Researcher: The target is large ribosomal subunit protein bL27 from Phytoplasma australiense, and the site is a patch of short strands and the loops around them. The binder is an antibody Fv, numbered sequentially along each chain.

Target sequence: ASKKGAGSTRNGRDSHSKRLGAKLSDGQIAKAGSIIYRQRGTKIYPGFNVGLGGDDTLFAKISGIIKYESKRGNRKKVSVYPQ

Starting heavy and light chains: VH: EVQLVESGGGLVQPGGSLRLSCAASGFTGNNYEINWVRQAPGKGLEWVGEIWSFKKGATTHYAESVKGRFTISRDDSKNSLYLQMNSLKTEDTAVYYCARGEFERSGDYYHFLALDPWGQGTTVTVSS VL: DIVMTQTPLSLSVTPGQPASISCKSSQSFPEEGGLTQFNWVLQKPGQSPQRLIYELSKRDSGVPDRFSGSGSGTDFTLKISRVEAEDVGVYYCMQHSGPYTFGQGTKLEIK

Backbone model:
């Protein structure tokens, strides 16, 4: 996950004005519709029960437990599994 | 504006295979969910599976009744999605629709609104 | 999977009279972020399904205000205050709290 913005929106790091990065961590319980991860581009892919918004935001389609997974070491995805 | 058109239905024997197509047009952006939903003759609607399409790939999810037999895919060079149906059973006889999952962001939530639009459907008959 | 059970499965209604369709889910929907994960879908004769009501009670664009949806817990209702000829078709409830499931459908006819 990218680091959350450390400075203001006017600094050289202002490319993250939308507060990118993880909003919910591995093992947390997501509520349906909740934002899991904010990103530009698909650094993390939508896995089971996870949707991808028009701005590449990952969100839970159902309530459940968040699991971040690596695929072949190069790609990450996030899934939500029912409790 | 947004349109989905299914094709590829037909008659096939049990154990056979068939590939359905869903041609999509009028979408804006790259990230969308397409669902396959089927309707057996005289019966109700049954969700079959989904694909989330995005720039660098796609992810899929299936109903238990078809998992392992059906595969949803896309053609990166076209606005088309496919439902590959293998090991077909008579219970798979149905009209097959593709339908877009419509989501809206409201504050800190993404809301599923509906399956909209739906295609016109394509008929699959599995019989001896 | 969440089972959705509709009653009645068939309705025959005189034009201008009300209609009511019940849908019962096998479990309550655990978390909605303030929104109920429940839709009504209409399939008119010879047509593909179309959205009707989303988020329990919100009418889709172009749906007349004689249609209303309500419910709580596991019990949901679609009401039509005055049935018109254009309302014929099969009405399905649908949940999206898990993998999508539909009720059996309620066929509405004009007598």
């Amino acid at each position: 996950a990218s680091k959350k913005g450390a400075g203001s929106t006017r600094n050289g790091r202002d490319s993250h004005s939308k507060r990118l990065g993880a909003k919910l961590s591995d093992g947390q319980i997501a509520k349906a519709g909740s934002i899991i991860y904010r990103q530009r581009g698909t650094k993390i892919y939508p896995g089971f029960n996870v949707g991808l918004g028009g701005d590449d935001t990952l969100f839970a389609k159902i309530s459940g437990i968040i699991k971040y997974e690596s695929k072949r070491g190069n790609r990450k995805k996030v899934s939500v599994y029912p409790q | 504006e947004v349109q989905l058109v299914e094709s590829g239905g037909g008659l096939v024997q049990p154990g056979g295979s068939l590939r359905l197509s869903c041609a999509a047009s009028g979408f804006t952006g790259n990230n969308y969910e397409i669902n396959w939903v089927r309707q057996a003759p005289g019966k109700g609607l049954e969700w079959v599976g989904e694909i989330w399409s995005f720039k660098k790939g796609a992810t899929t999810h299936y109903a238990e009744s078809v998992k392992g037999r059906f595969t949803i895919s896309r053609d990166d060079s076209k606005n088309s999605l496919y439902l590959q149906m293998n090991s077909l059973k008579t219970e798979d006889t149905a009209v097959y629709y593709c339908a877009r999952g419509e989501f809206e962001r409201s504050g800190d939530y993404y809301h599923f609104l509906a399956l909209d639009p739906w295609g016109q459907g394509t008929t699959v008959t599995v019989s001896s | 999977d969440i089972v959705m059970t509709q009653t009645p499965l068939s309705l025959s209604v005189t034009p201008g009279q009300p209609a009511s369709i019940s849908c019962k889910s096998s479990q309550s929907f655990p978390e909605e972020g303030g929104l109920t994960q429940f839709n009504w879908v209409l399939q008119k004769p010879g047509q593909s399904p179309q959205r009707l009501i989303y988020e329990l009670s919100k009418r889709d664009s172009g749906v007349p205000d004689r249609f209303s949806g309500s419910g709580s817990g596991t019990d949901f209702t679609l009401k039509i205050s005055r049935v018109e000829a254009e309302d014929v078709g099969v009405y399905y409830c649908m949940q999206h709290s898990g993998p999508y499931t539909f009720g059996q459908g309620t066929k509405l006819e004009i007598k």

How do they meet?

Modeller: Every structure and outcome here is computed, so these are plausible predictions that no measurement has confirmed. Heavy Tyr110 in CDR-H3 lies against target Ile35, Gly53, Thr57 and Phe59, and its backbone hydrogen-bonds to that of target Gly33. Heavy Trp52 and Phe54 in CDR-H2 cover the area around target Leu52, while heavy Glu33 and Glu50 both form salt bridges with target Lys61.

Researcher: Each step mutates the best design so far, the parent sequence. What does heavy E33W do in CDR-H1?

Modeller: Predicted affinity rises, and the mutation is kept. The glutamate's salt bridge to target Lys61 goes, and the tryptophan finds no lasting partner. The pose shifts, however: heavy Phe112 meets target Gly33, Phe59 and Lys61, while heavy Asn31 leaves target Leu52, Gly53 and Asp56. The benefit may come from this reseating.

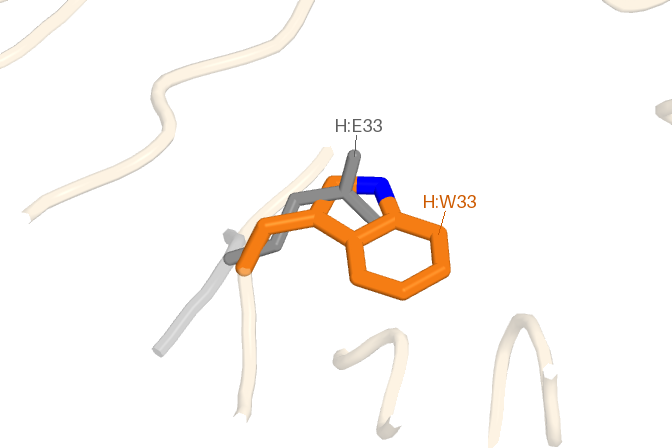
Heavy E33W, with the old binder laid onto the new pose, the old side chain gray and the new orange; target residues, blue in close-ups, are too distant to appear. The close-ups each come from a single predicted structure, whose polar contacts are dashed; some don't hold up in repeat predictions, and the text doesn't count them.

Researcher: What about heavy Y109R in CDR-H3?

Modeller: Predicted affinity holds about level, so the parent sequence stays. The tyrosine grazes target Gly33 and Ile35, whereas arginine hydrogen-bonds to the backbone of target Ala32. Heavy Phe54 and Phe103 gain packing, but a backbone hydrogen bond between light Ser97 and target Ser63 disappears, so the changes may cancel.

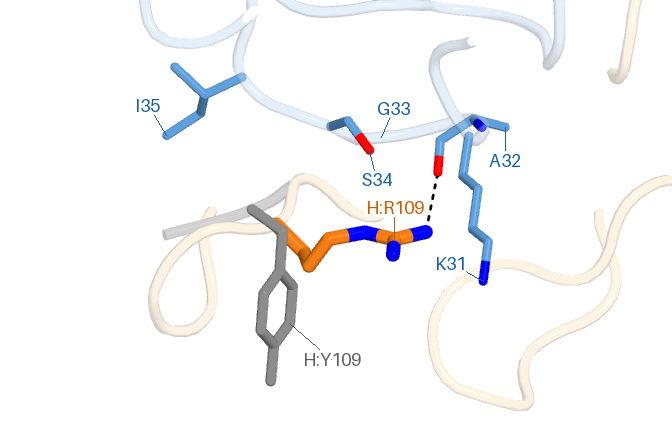
Heavy Y109R beside target Lys31 through Ile35.

Researcher: And its neighbour, heavy D108L?

Modeller: Predicted affinity falls, and the aspartate stays. Either side chain only brushes target Ile35. Elsewhere CDR-H2 gains some packing, but heavy Arg105 comes near target Arg13. That repulsion, or an exposed leucine, could be the cost.

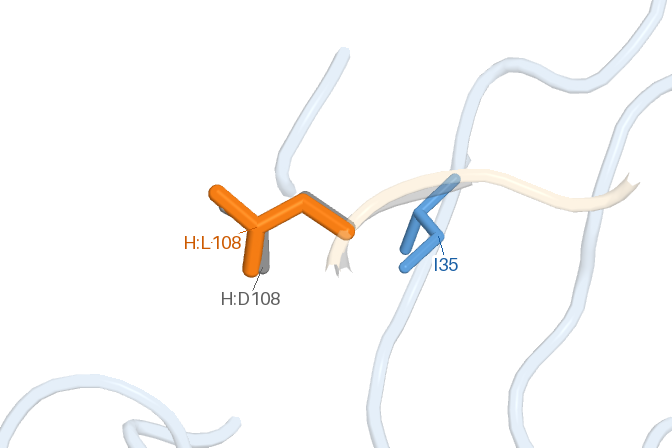
Heavy D108L with target Ile35.

Researcher: How does heavy S53K in CDR-H2 fare?

Modeller: This step lowers predicted affinity and is dropped. Neither serine nor lysine holds a contact with the target, and heavy Phe54 gains one with target Tyr45, so the contacts leave the fall unexplained.

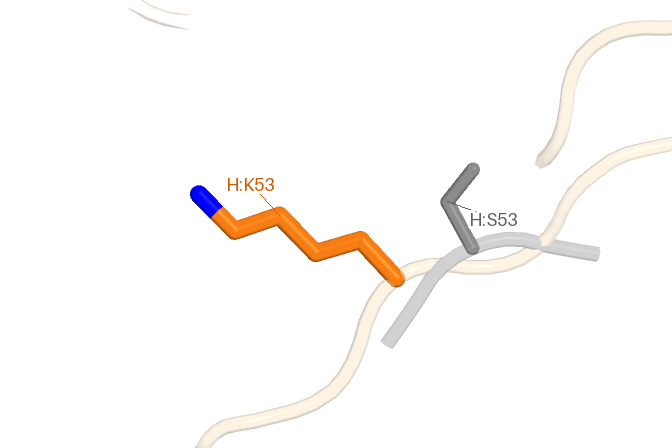
Heavy S53K, with no target residue near enough to draw.

Researcher: What happens with light P30Q in CDR-L1?

Modeller: There is little change in predicted affinity, and proline remains. Both residues rest against target Lys31. The glutamine's backbone adds a hydrogen bond to target Ser63, and the heavy chain adds others to target Tyr45 and Thr57. Such surface bonds may do little more than replace bonds to water.

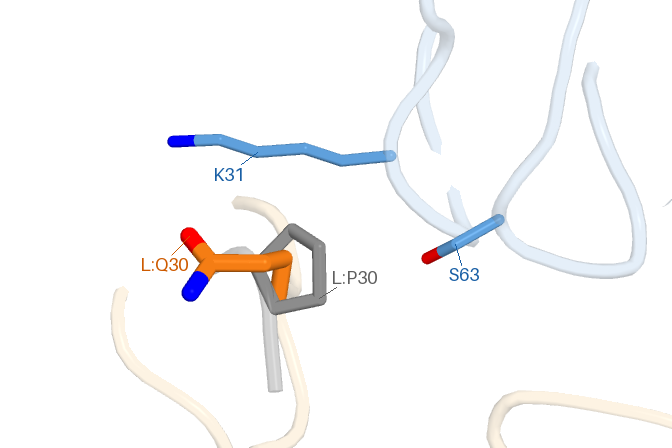
Light P30Q with target Lys31 and Ser63.

Researcher: And heavy F54G in CDR-H2?

Modeller: Predicted affinity is about the same, so the parent sequence keeps phenylalanine. Removing the ring loses its contact with target Pro46, but heavy Lys55 now reaches target Leu52 and Gly54, and heavy Lys56 meets target Thr42. The neighbours seem to compensate.

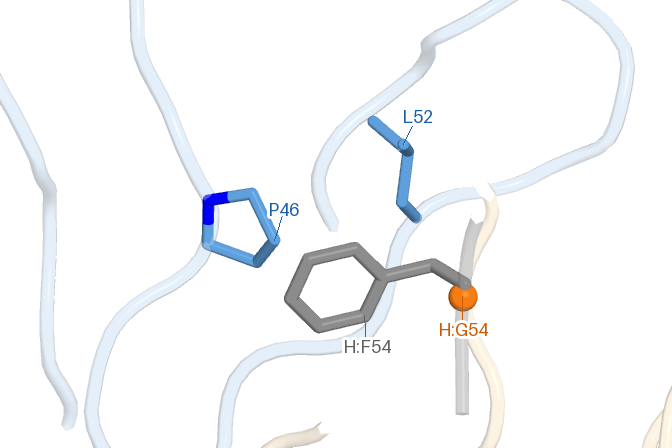
Heavy F54G with target Pro46 and Leu52.

Researcher: What does heavy W52Q do in that loop?

Modeller: Predicted affinity rises slightly, and glutamine joins the parent sequence. The tryptophan's packing against target Gly51, Phe59 and Lys61 gives way to a hydrogen bond with the backbone of target Leu52. Heavy Trp33 now settles on target Gly51, and light Pro99 on target Ile62. An amide suits exposed strand backbone, and its smaller size may make room for heavy Trp33.

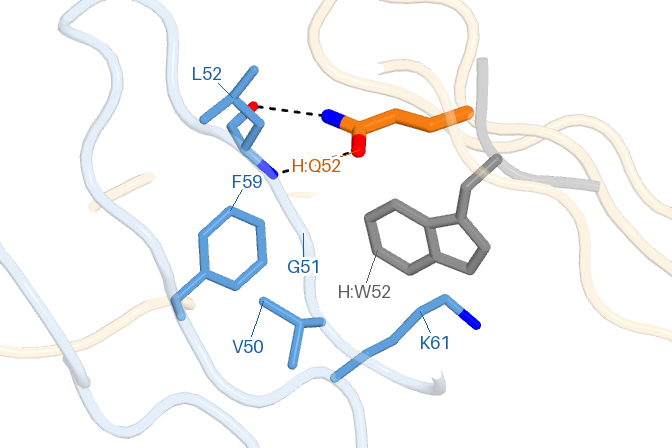
Heavy W52Q with target Val50, Gly51, Leu52, Phe59 and Lys61.

Researcher: And heavy K56L, also in CDR-H2?

Modeller: Predicted affinity falls sharply, and the mutation is discarded. The lysine only skims target Leu52, yet with leucine the antibody cannot be placed reliably. So faint a contact does not explain so large a loss.

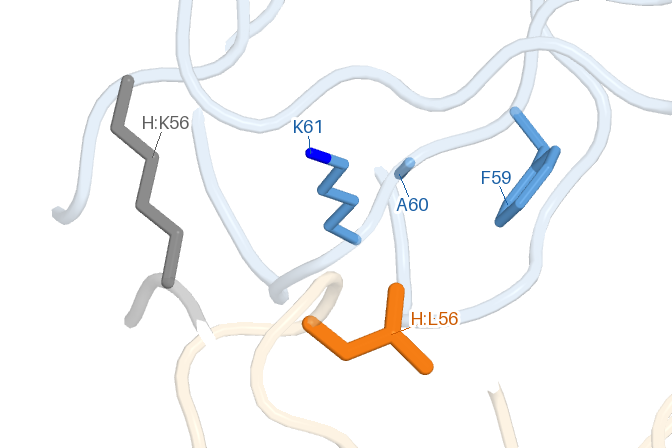
Heavy K56L, with the old binder laid onto the new pose, and target Phe59, Ala60 and Lys61.

Researcher: What comes of heavy Y110L in CDR-H3?

Modeller: A large fall in predicted affinity, so tyrosine stays. It pairs backbone to backbone with target Gly33 and lies across target Gly33, Ile35 and Phe59. With leucine, no dependable binding arrangement emerges. Hydrophobicity alone appears insufficient where a broad, flat ring fits.

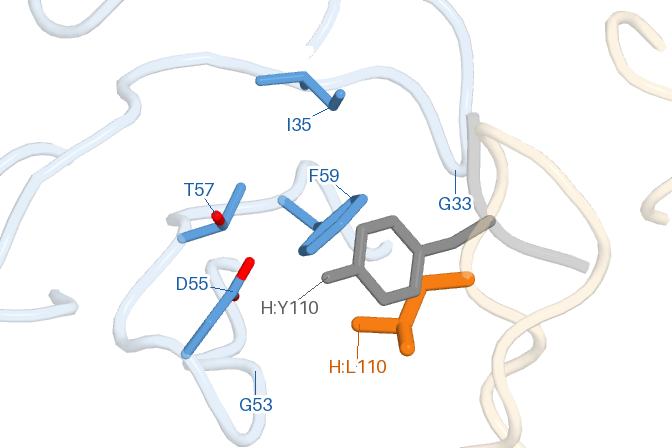
Heavy Y110L with target Gly33, Ile35, Gly53, Asp55, Thr57 and Phe59.

Researcher: How about light E32Y in CDR-L1?

Modeller: Predicted affinity hardly moves, and the parent sequence is unchanged. Tyrosine keeps the glutamate's contact with target Lys31 and extends to target Gly33 and Ser34. CDR-H3 gains contacts with target Thr57 and Lys61, but heavy Phe112 loses its packing, which may offset the additions.

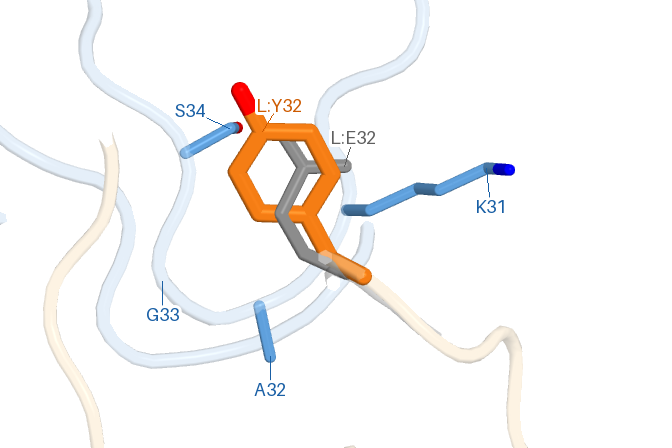
Light E32Y beside target Lys31 through Ser34.

Researcher: And heavy Y110S in CDR-H3?

Modeller: Predicted affinity falls steeply, and serine is rejected. The pose becomes uncertain, and serine is probably too small to replace the ring against target Gly33, Ile35 and Phe59. Together with the leucine result, this suggests that the side chain matters, although any of these residues could supply the backbone hydrogen bond.

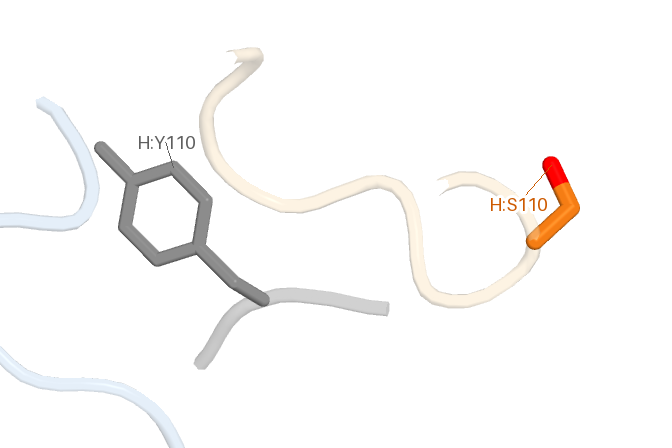
Heavy Y110S, with the old binder laid onto the new pose and no target residue close enough to show.

Researcher: What does heavy R105L do in the same loop?

Modeller: It leaves predicted affinity roughly level, so arginine remains. The arginine forms a salt bridge with target Asp55 but also sits near the positive target Arg38. Leucine has no steady partner, so attraction and repulsion go together, perhaps balancing out. The pose also shifts, with heavy Gln52, Phe103 and Tyr109 gaining packing as heavy Phe112 loses some.

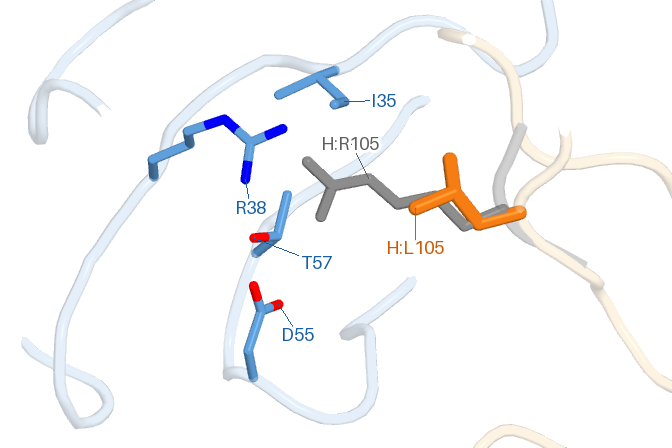
Heavy R105L with target Ile35, Arg38, Asp55 and Thr57.

Researcher: What about heavy Y109R on the current parent sequence?

Modeller: Predicted affinity rises slightly, and the mutation is carried forward. Arginine again replaces glancing contacts with target Gly33 and Ile35 by a hydrogen bond to the backbone of target Ala32. The pose shifts: heavy Phe103 meets target Lys61, heavy Gln52 loses its bond to target Leu52, and heavy His61 leaves target Phe48 and Asn49. Only heavy W52Q distinguishes this parent sequence from the earlier one, so the small benefit seems to depend on that background.

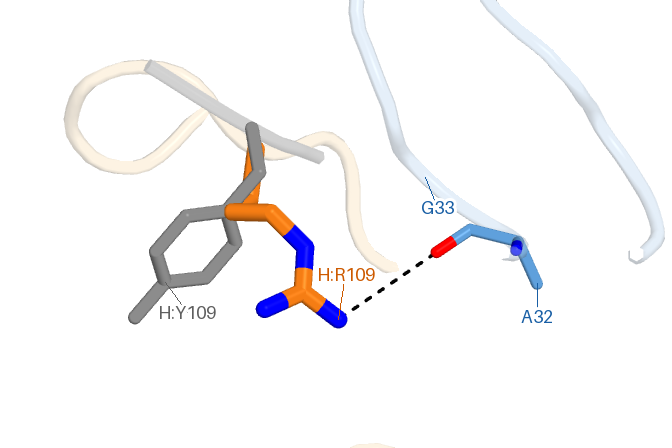
Heavy Y109R with target Ala32 and Gly33.

Researcher: And light S97M in CDR-L3?

Modeller: Predicted affinity is essentially unchanged, and serine stays. Heavy Gln52 gains a hydrogen bond to the backbone of target Val50, but methionine, like serine, only grazes target Ile62. Its extra length apparently finds nothing to fill.

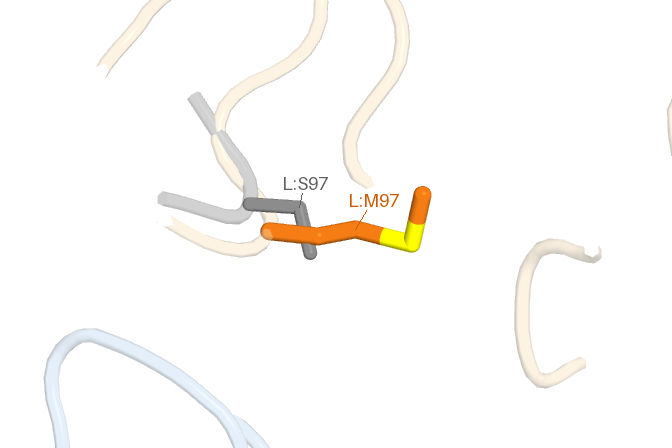
Light S97M, with no target residue within drawing range.

Researcher: How does heavy K56D in CDR-H2 fare?

Modeller: Predicted affinity falls a long way, so lysine is retained. Where lysine brushes target Tyr45, aspartate presses against it and hydrogen-bonds to target Thr42. The pose shifts, giving heavy Asn31 and Gln52 new contacts, but heavy Thr59 leaves target Gly47, and target Lys61 loses its packing with heavy Phe103 and its hydrogen bond with light Tyr100. Since leucine also does badly, lysine may support the loop's shape or placement.

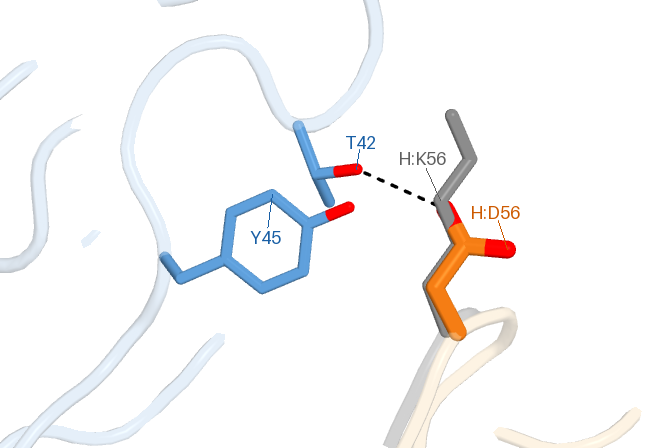
Heavy K56D, with the old binder laid onto the new pose, and target Thr42 and Tyr45.

Researcher: Which design is best overall?

Modeller: The one carrying heavy E33W, W52Q and Y109R. Its predicted affinity is far above that of the start, with moderate confidence in the modelled interface.

Final heavy and light chains: VH: EVQLVESGGGLVQPGGSLRLSCAASGFTGNNYWINWVRQAPGKGLEWVGEIQSFKKGATTHYAESVKGRFTISRDDSKNSLYLQMNSLKTEDTAVYYCARGEFERSGDRYHFLALDPWGQGTTVTVSS VL: DIVMTQTPLSLSVTPGQPASISCKSSQSFPEEGGLTQFNWVLQKPGQSPQRLIYELSKRDSGVPDRFSGSGSGTDFTLKISRVEAEDVGVYYCMQHSGPYTFGQGTKLEIK

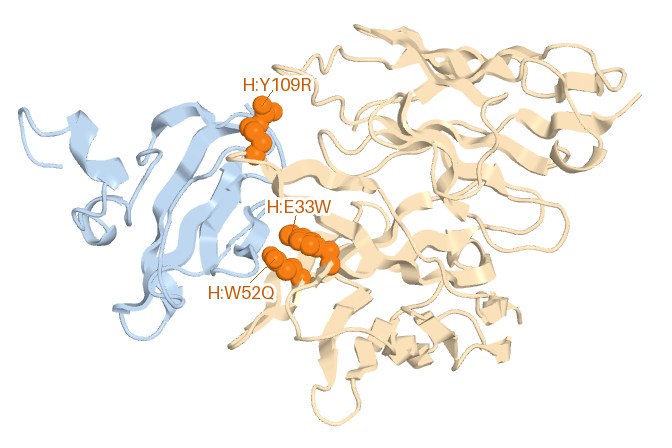
The whole final complex, with the target pale blue, the binder pale orange and the side chains that differ from the start as orange spheres.

Researcher: What does this target want from a binder?

Modeller: The predictions favor aromatic rings over its glycine-rich, hydrophobic patch: heavy Tyr110 on target Gly33, Ile35, Gly53 and Phe59, heavy Trp33 on target Val50 and Gly51, and heavy Phe103 on target Phe59. Target Lys61 takes a salt bridge from heavy Glu50 and a hydrogen bond from light Tyr100, though these two, like heavy Phe103, are untested by mutation. Smaller gains come from glutamine at heavy 52 and, alongside it, arginine at heavy 109 reaching the backbone of target Ala32.

They argue against leucine or serine at heavy 110, leucine or aspartate in place of heavy Lys56, and heavy D108L or S53K, even though the original residues at heavy 53, 56 and 108 make little direct contact. Extra contacts from the tested light-chain mutations bring no clear rise in predicted affinity.